The surface we are looking at belongs to a bacterial biotin carboxyl carrier protein of acetyl-CoA carboxylase. The binder, a nanobody, covers a proline-rich loop and neighbouring strands that present a tyrosine and a methionine, with a lysine close by.

Here is the target: MDIQKIEQILNLIEKTNFIEVEIEEAGLRIKARRANSLAAPRSEIKPESGVKAAAKDIISETDNCFITRSPLVGTFYRAPSPNAPPFVEVGDVVKKGQVLCIIEAMKLMNEVEAEVDGKIVSIFVENAQPVEYGEPLFLIQKS

And here is the starting nanobody: QVQLVESGGGLVQPGRSLRLSCAASGYTVSEWPNAWYRQAPGKQRELVASIYVSGSTDYADSVKGRFTISRDNGKNTVYLQMNSLKPEDTAVYYCNVEFTDYWGQGTQVTVSS

Every structure and outcome you will meet is computed, and none is measured. Residues are numbered sequentially along each chain, without an antibody numbering scheme. Each variant is made from the running best, initially this starting design, and compared with it.

## Variant 1: Tyr27Arg

We begin in the binder's CDR1, where Tyr27 rests against Pro82 of the target loop. Replacing it with arginine is predicted to diminish binding. The variant has no reliable placement, so we can only infer that a flat ring suits the proline better than a flexible, charged chain.

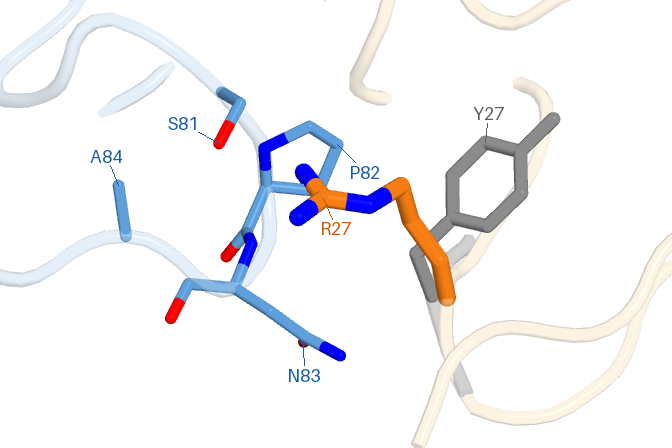
Tyr27Arg is laid onto the earlier pose, with the old side chain gray, the new one orange and target residues Ser81 to Ala84 blue. Only one of the repeated predictions is pictured each time, with dashes for its possible hydrogen bonds; the text goes by what most predictions agree on, which may be fewer bonds.

## Variant 2: Phe99Leu

In CDR3, Phe99 touches target Ala35 and Met109, and leucine keeps the position hydrophobic. The predicted effect is negative. The new contacts are uncertain, but leucine may fill this space less well than the ring.

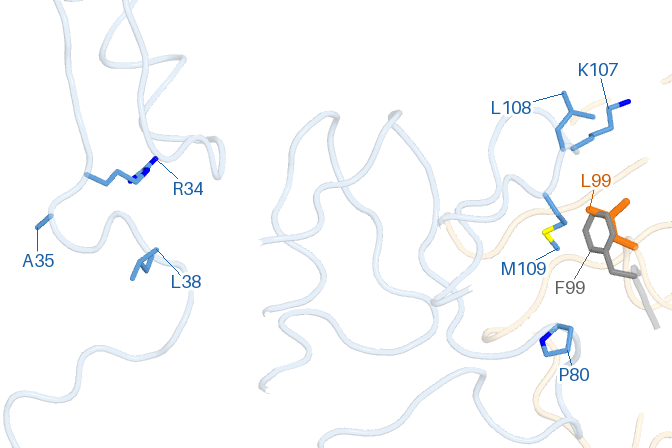
Phe99Leu appears with target residues including Ala35, Lys107 and Met109.

## Variant 3: Trp32Tyr

Trp32, in CDR1, lies against target Tyr77, Pro80, Ser81 and Pro82. With tyrosine there, the nanobody is predicted to bind more weakly. No dependable pose emerges; perhaps a single ring cannot span both strand and loop as the indole does.

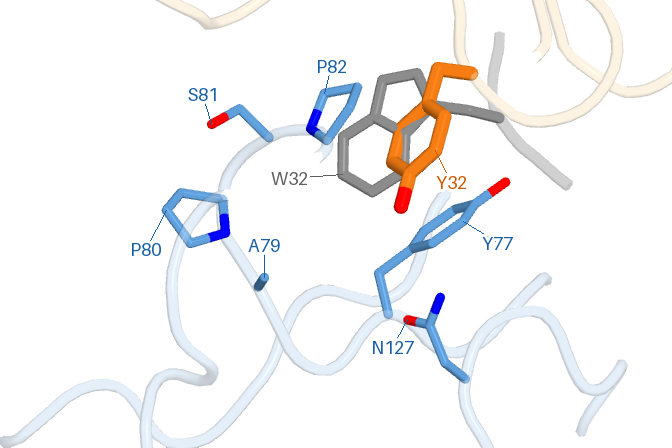
Trp32Tyr is shown with target Tyr77, Asn127 and the loop from Ala79 to Pro82.

## Variant 4: Pro33Ile + Asp58Asn

Now take two mutations together. Pro33 in CDR1 touches target Met109, while Asp58 in CDR2 forms a salt bridge with target Lys107 but sits near the like charge of target Glu14. Changing them to isoleucine and asparagine is predicted to diminish binding. The geometry is uncertain. Neutralizing Asp58 would remove an attraction along with a repulsion, though either mutation could be responsible.

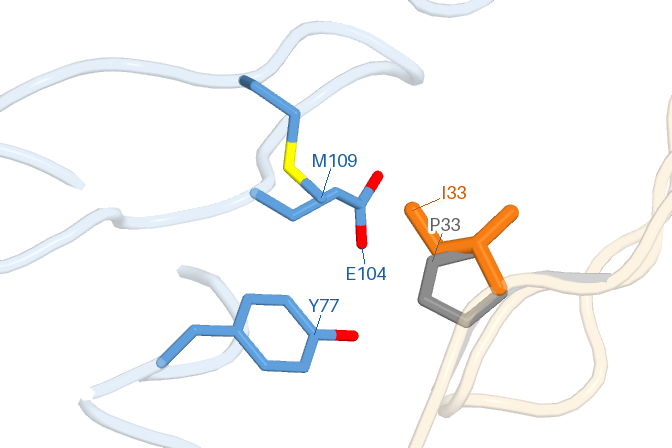
Pro33Ile is overlaid on the earlier pose beside target Tyr77, Glu104 and Met109.

## Variant 5: Asp101Tyr + Tyr102Glu

At the end of CDR3, Asp101 has no steady target contact, and Tyr102 only grazes target Ser81, Pro82 and Asn83. These mutations reverse the order of acid and ring. Their predicted effect is negative. The complex cannot be modelled with confidence, and the sparse original contacts offer no explanation.

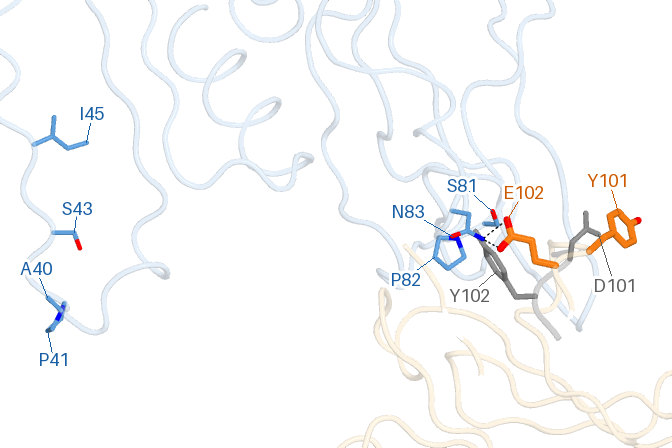
Asp101Tyr + Tyr102Glu is drawn with target residues including Pro41, Ser81, Pro82 and Asn83.

## Variant 6: Trp32Leu

Back at Trp32, which bridges target Tyr77 and the proline-rich loop, we try leucine. This variant is predicted to bind more weakly. Its position on the target is unresolved, but together with the tyrosine result it suggests that the breadth of tryptophan matters.

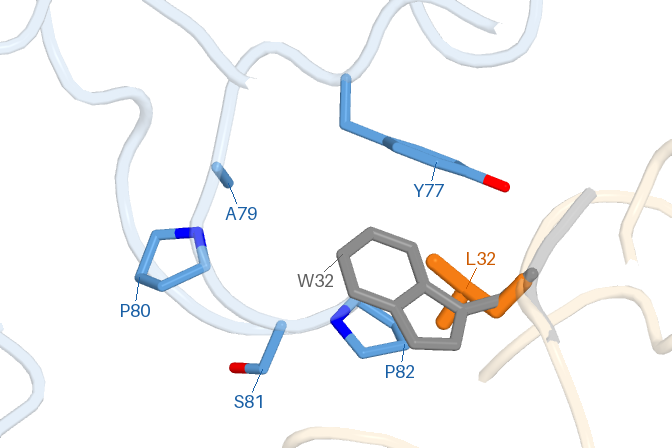
Trp32Leu is laid onto the earlier pose, with target Tyr77 and Ala79 to Pro82.

## Variant 7: Pro33Ile

Here Pro33, the neighbour of target Met109, becomes isoleucine on its own. The mutation is predicted to diminish binding, so it needs no help from Asp58Asn to do so. There is no trustworthy pose, but proline's constrained backbone may help position the adjacent Trp32.

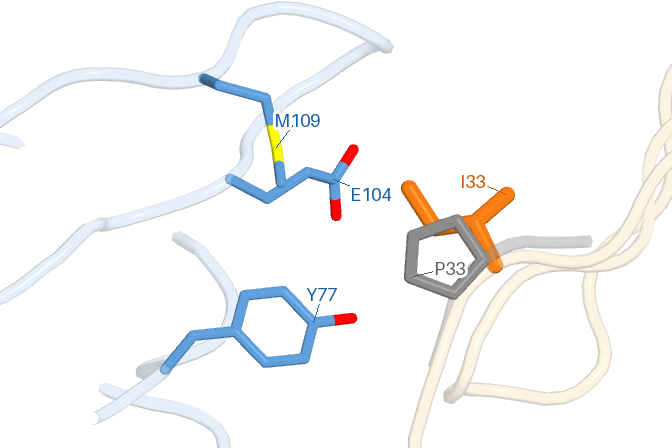
Pro33Ile appears with target Tyr77, Glu104 and Met109.

## Variant 8: Phe99Met

Methionine offers a flexible substitute for Phe99 against target Ala35 and Met109. The predicted effect is negative. As with leucine, the placement is doubtful, and we might infer that hydrophobicity alone cannot replace the ring in this setting.

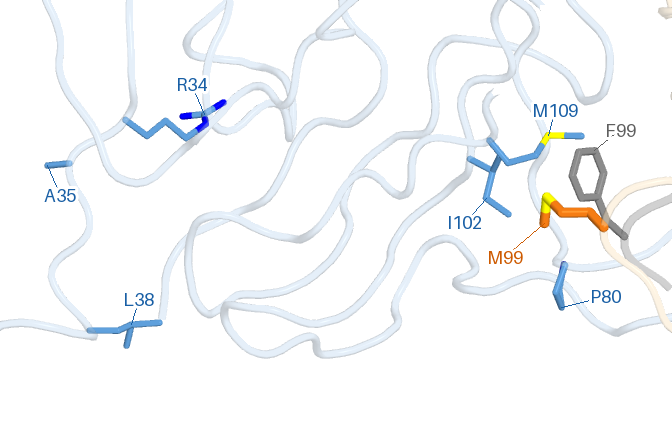
Phe99Met is shown among target residues including Ala35, Leu38 and Met109.

## Variant 9: Asp101Ala

What about trimming Asp101, which has no lasting contact with the target, to alanine? The nanobody is predicted to bind more weakly, and no clear arrangement emerges. Target contacts do not explain this, although the aspartate might support the shape of CDR3. The starting design is still the running best.

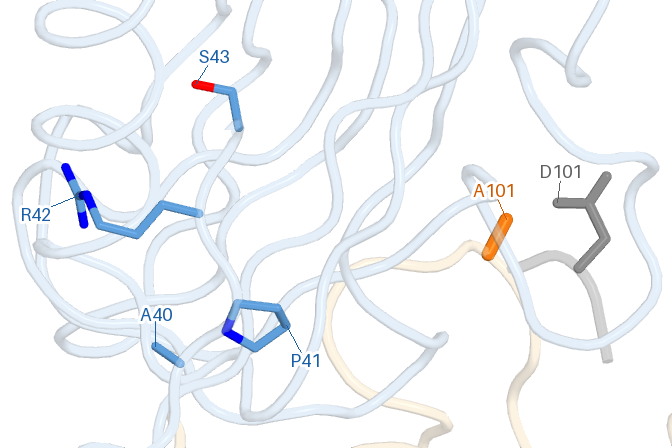
Asp101Ala is drawn with target residues Ala40 to Ser43.

## Variant 10: Val53Ala

Val53, in CDR2, sits against target Thr75 and Tyr77. Shortening it to alanine is predicted to boost binding, and this becomes the running best. Ala53 only brushes those two residues, but binder Glu31 gains a backbone hydrogen bond to target Tyr77. A plausible reading is that less bulk lets CDR1 settle against the strand.

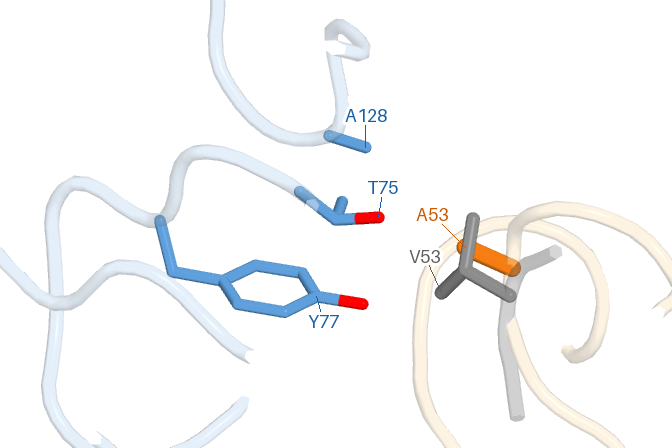
Val53Ala appears with target Thr75, Tyr77 and Ala128.

## Variant 11: Phe99Thr

With Ala53 carried forward, Phe99 touches target Lys107 and Met109. We replace it with small, polar threonine. The predicted effect is strongly negative. No convincing pose remains, probably because the ring's packing is lost and nothing compensates.

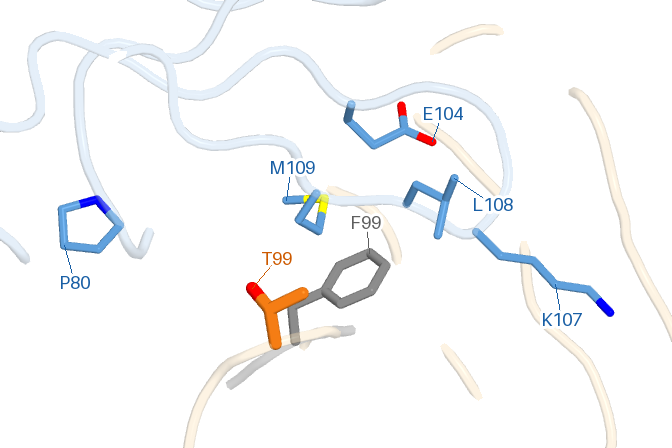
Phe99Thr is shown with target residues including Glu104, Lys107 and Met109.

## Variant 12: Tyr52Gln

Tyr52, in CDR2, lies along target Glu104 and Lys107, and glutamine keeps a polar tip without the ring. This variant is predicted to bind far more weakly. Its contacts cannot be assigned reliably, but the ring likely gives those long target side chains a broad surface to rest on.

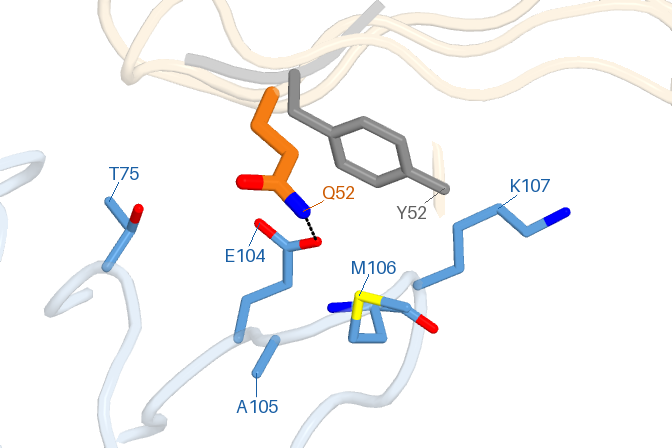
Tyr52Gln is drawn with target Thr75 and Glu104 to Lys107.

## Variant 13: Phe99Thr + Tyr102Ser

Threonine again replaces Phe99, which contacts target Lys107 and Met109, while serine replaces Tyr102, which skims target Pro82 and Asn83. The pair is predicted to boost binding, and both mutations join Ala53 in the running best.

The pose shifts. Thr99 now meets target Ser37, and Ser102 has no steady contact. Binder Val2 reaches target Pro82, binder Pro33 meets target Ala35, and binder Asn34 gains a backbone hydrogen bond to target Asn36, while binder Thr100 leaves target Ser81.

Notice that only Tyr102Ser separates this from variant 11. Removing both rings may permit a seating that removing Phe99 alone does not, although we have not seen Tyr102Ser by itself.

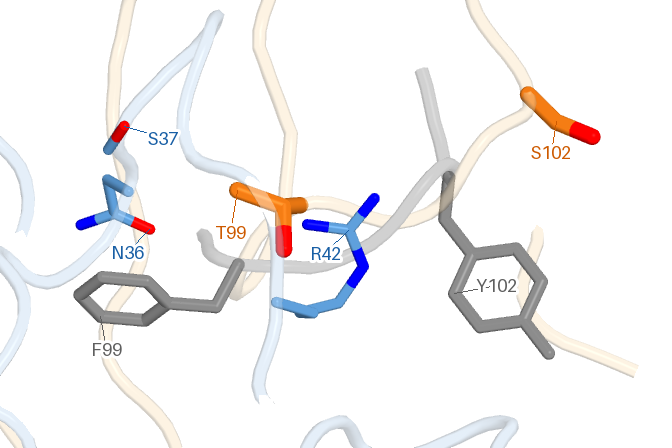
Phe99Thr + Tyr102Ser is shown with the old binder laid onto the new pose, beside target Asn36, Ser37 and Arg42.

## Variant 14: Trp32Gln + Tyr52Arg

In the shifted pose, Trp32 covers target Tyr77 and Ala79 through Pro82, and Tyr52 touches target Ala35 and Lys107. Substituting glutamine and arginine is predicted to diminish binding sharply. The variant has no well-defined placement. Losing two aromatic surfaces is a likely cause, and arginine might repel target Lys107, but we cannot separate the mutations' effects.

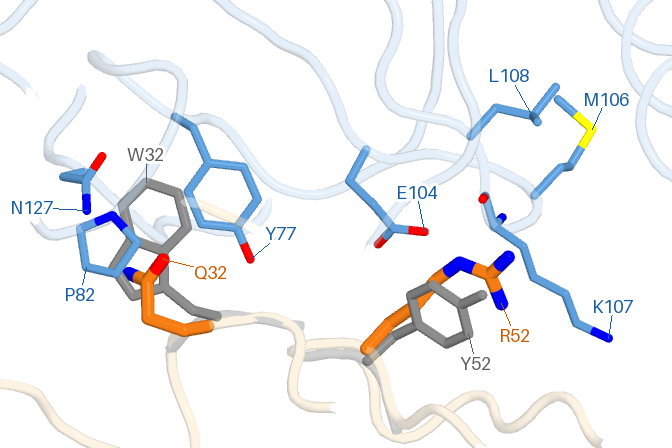
Trp32Gln + Tyr52Arg is overlaid on the earlier pose, with target residues including Tyr77, Pro82, Glu104 and Lys107.

## Variant 15: Thr99Ser

Thr99 rests against target Ser37, and serine removes just one methyl group. The nanobody is predicted to bind more tightly, giving us a new running best. Ser99 hydrogen-bonds to target Arg33 and touches target Pro41, while binder Thr100 gains contact with target Pro82. Binder Glu98 gives up a backbone hydrogen bond to target Asn36 and its contact with target Ser81. Without the branch, the hydroxyl may be freer to reach the arginine.

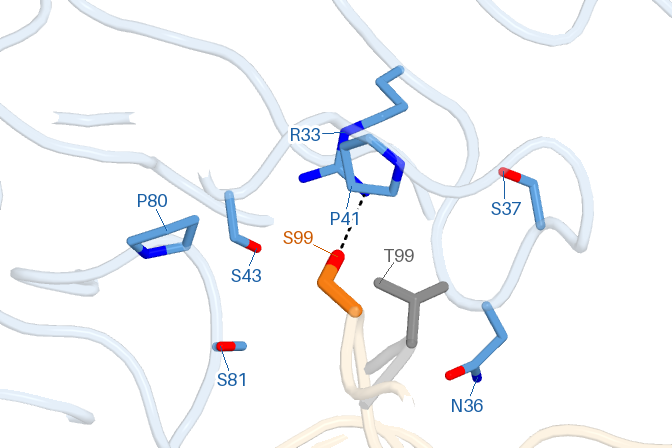
Thr99Ser appears with target residues including Arg33, Asn36, Ser37 and Pro41.

## Variant 16: Ser102Val

Ser102 now makes glancing contact with target Asn83, and valine makes it branched and nonpolar. The predicted effect is negative, so serine stays. Valine likewise only grazes Asn83. Binder Glu98 regains its backbone hydrogen bond to target Asn36, and Ser99 bonds to the backbone of target Ser37, but binder Pro33 loses target Met109. That lost packing may outweigh the added bonds, though the local contacts explain little.

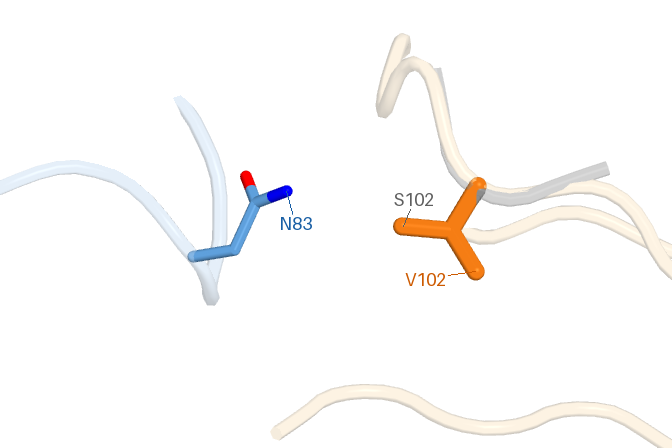
Ser102Val is shown beside target Asn83.

## Variant 17: Tyr27Gln

Tyr27 still lies against target Pro82, and this time the replacement is uncharged glutamine. The variant is predicted to bind far more weakly, and tyrosine stays. Gln27 hardly reaches the proline. Binder Val2 gains a backbone hydrogen bond to target Asn83, but Trp32 loses target Ala79, Thr100 loses target Asn83, and binder Ser50 loses its hydrogen bond to target Asn36. Taken with the arginine result, this suggests that the ring helps steady the wider interface.

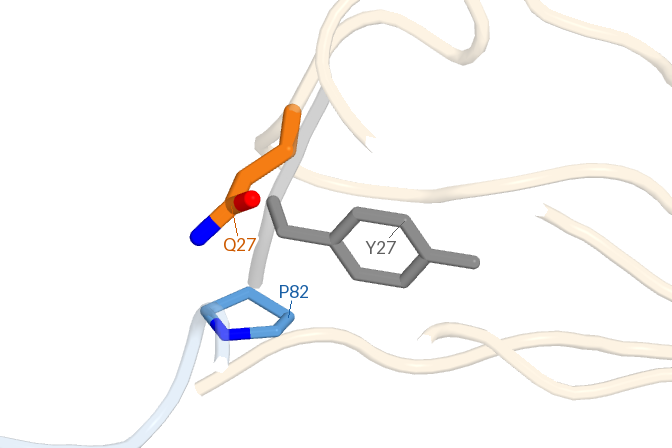
Tyr27Gln is drawn with target Pro82.

## What this target asks of a binder

The overall best is variant 15, which carries Val53Ala + Phe99Ser + Tyr102Ser. It is predicted to bind far more tightly than the starting design, and its interface is modelled with confidence.

Its sequence is: QVQLVESGGGLVQPGRSLRLSCAASGYTVSEWPNAWYRQAPGKQRELVASIYASGSTDYADSVKGRFTISRDNGKNTVYLQMNSLKPEDTAVYYCNVESTDSWGQGTQVTVSS

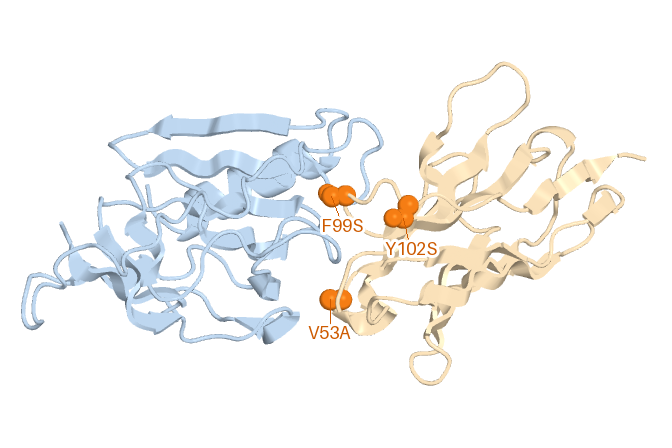
The whole final complex shows the target in pale blue and the binder in pale orange, with Ala53, Ser99 and Ser102 as orange spheres.

The predictions favor aromatic side chains at three binder positions: Trp32 across target Tyr77 and the proline-rich loop, Tyr27 against target Pro82, and Tyr52 beside target Lys107. They also favor keeping Pro33 against target Met109, and keeping Asp101, for reasons the contacts leave open.

Polar contacts surround that core in the final model. Binder Asp58 and Glu98 form salt bridges with target Lys107 and Arg33 respectively, and binder Asn34, Tyr37, Ser50 and Glu98 hydrogen-bond with target Asn36. The binder's framework residues Tyr37, Arg45 and Trp103 also gather against target Leu38. None of these binder positions is tested by a single mutation, so their individual worth is uncertain.

Elsewhere the predictions favor small residues: alanine at 53 near target Thr75 and Tyr77, serine at 99 to meet target Arg33, and serine at 102. They argue against replacing the three aromatic anchors with smaller or more flexible side chains, against valine at 102, and against shrinking Phe99 while Tyr102 remains. On this surface, the favored binder keeps its CDR1 and CDR2 rings and has small, polar side chains at positions 99 and 102 together.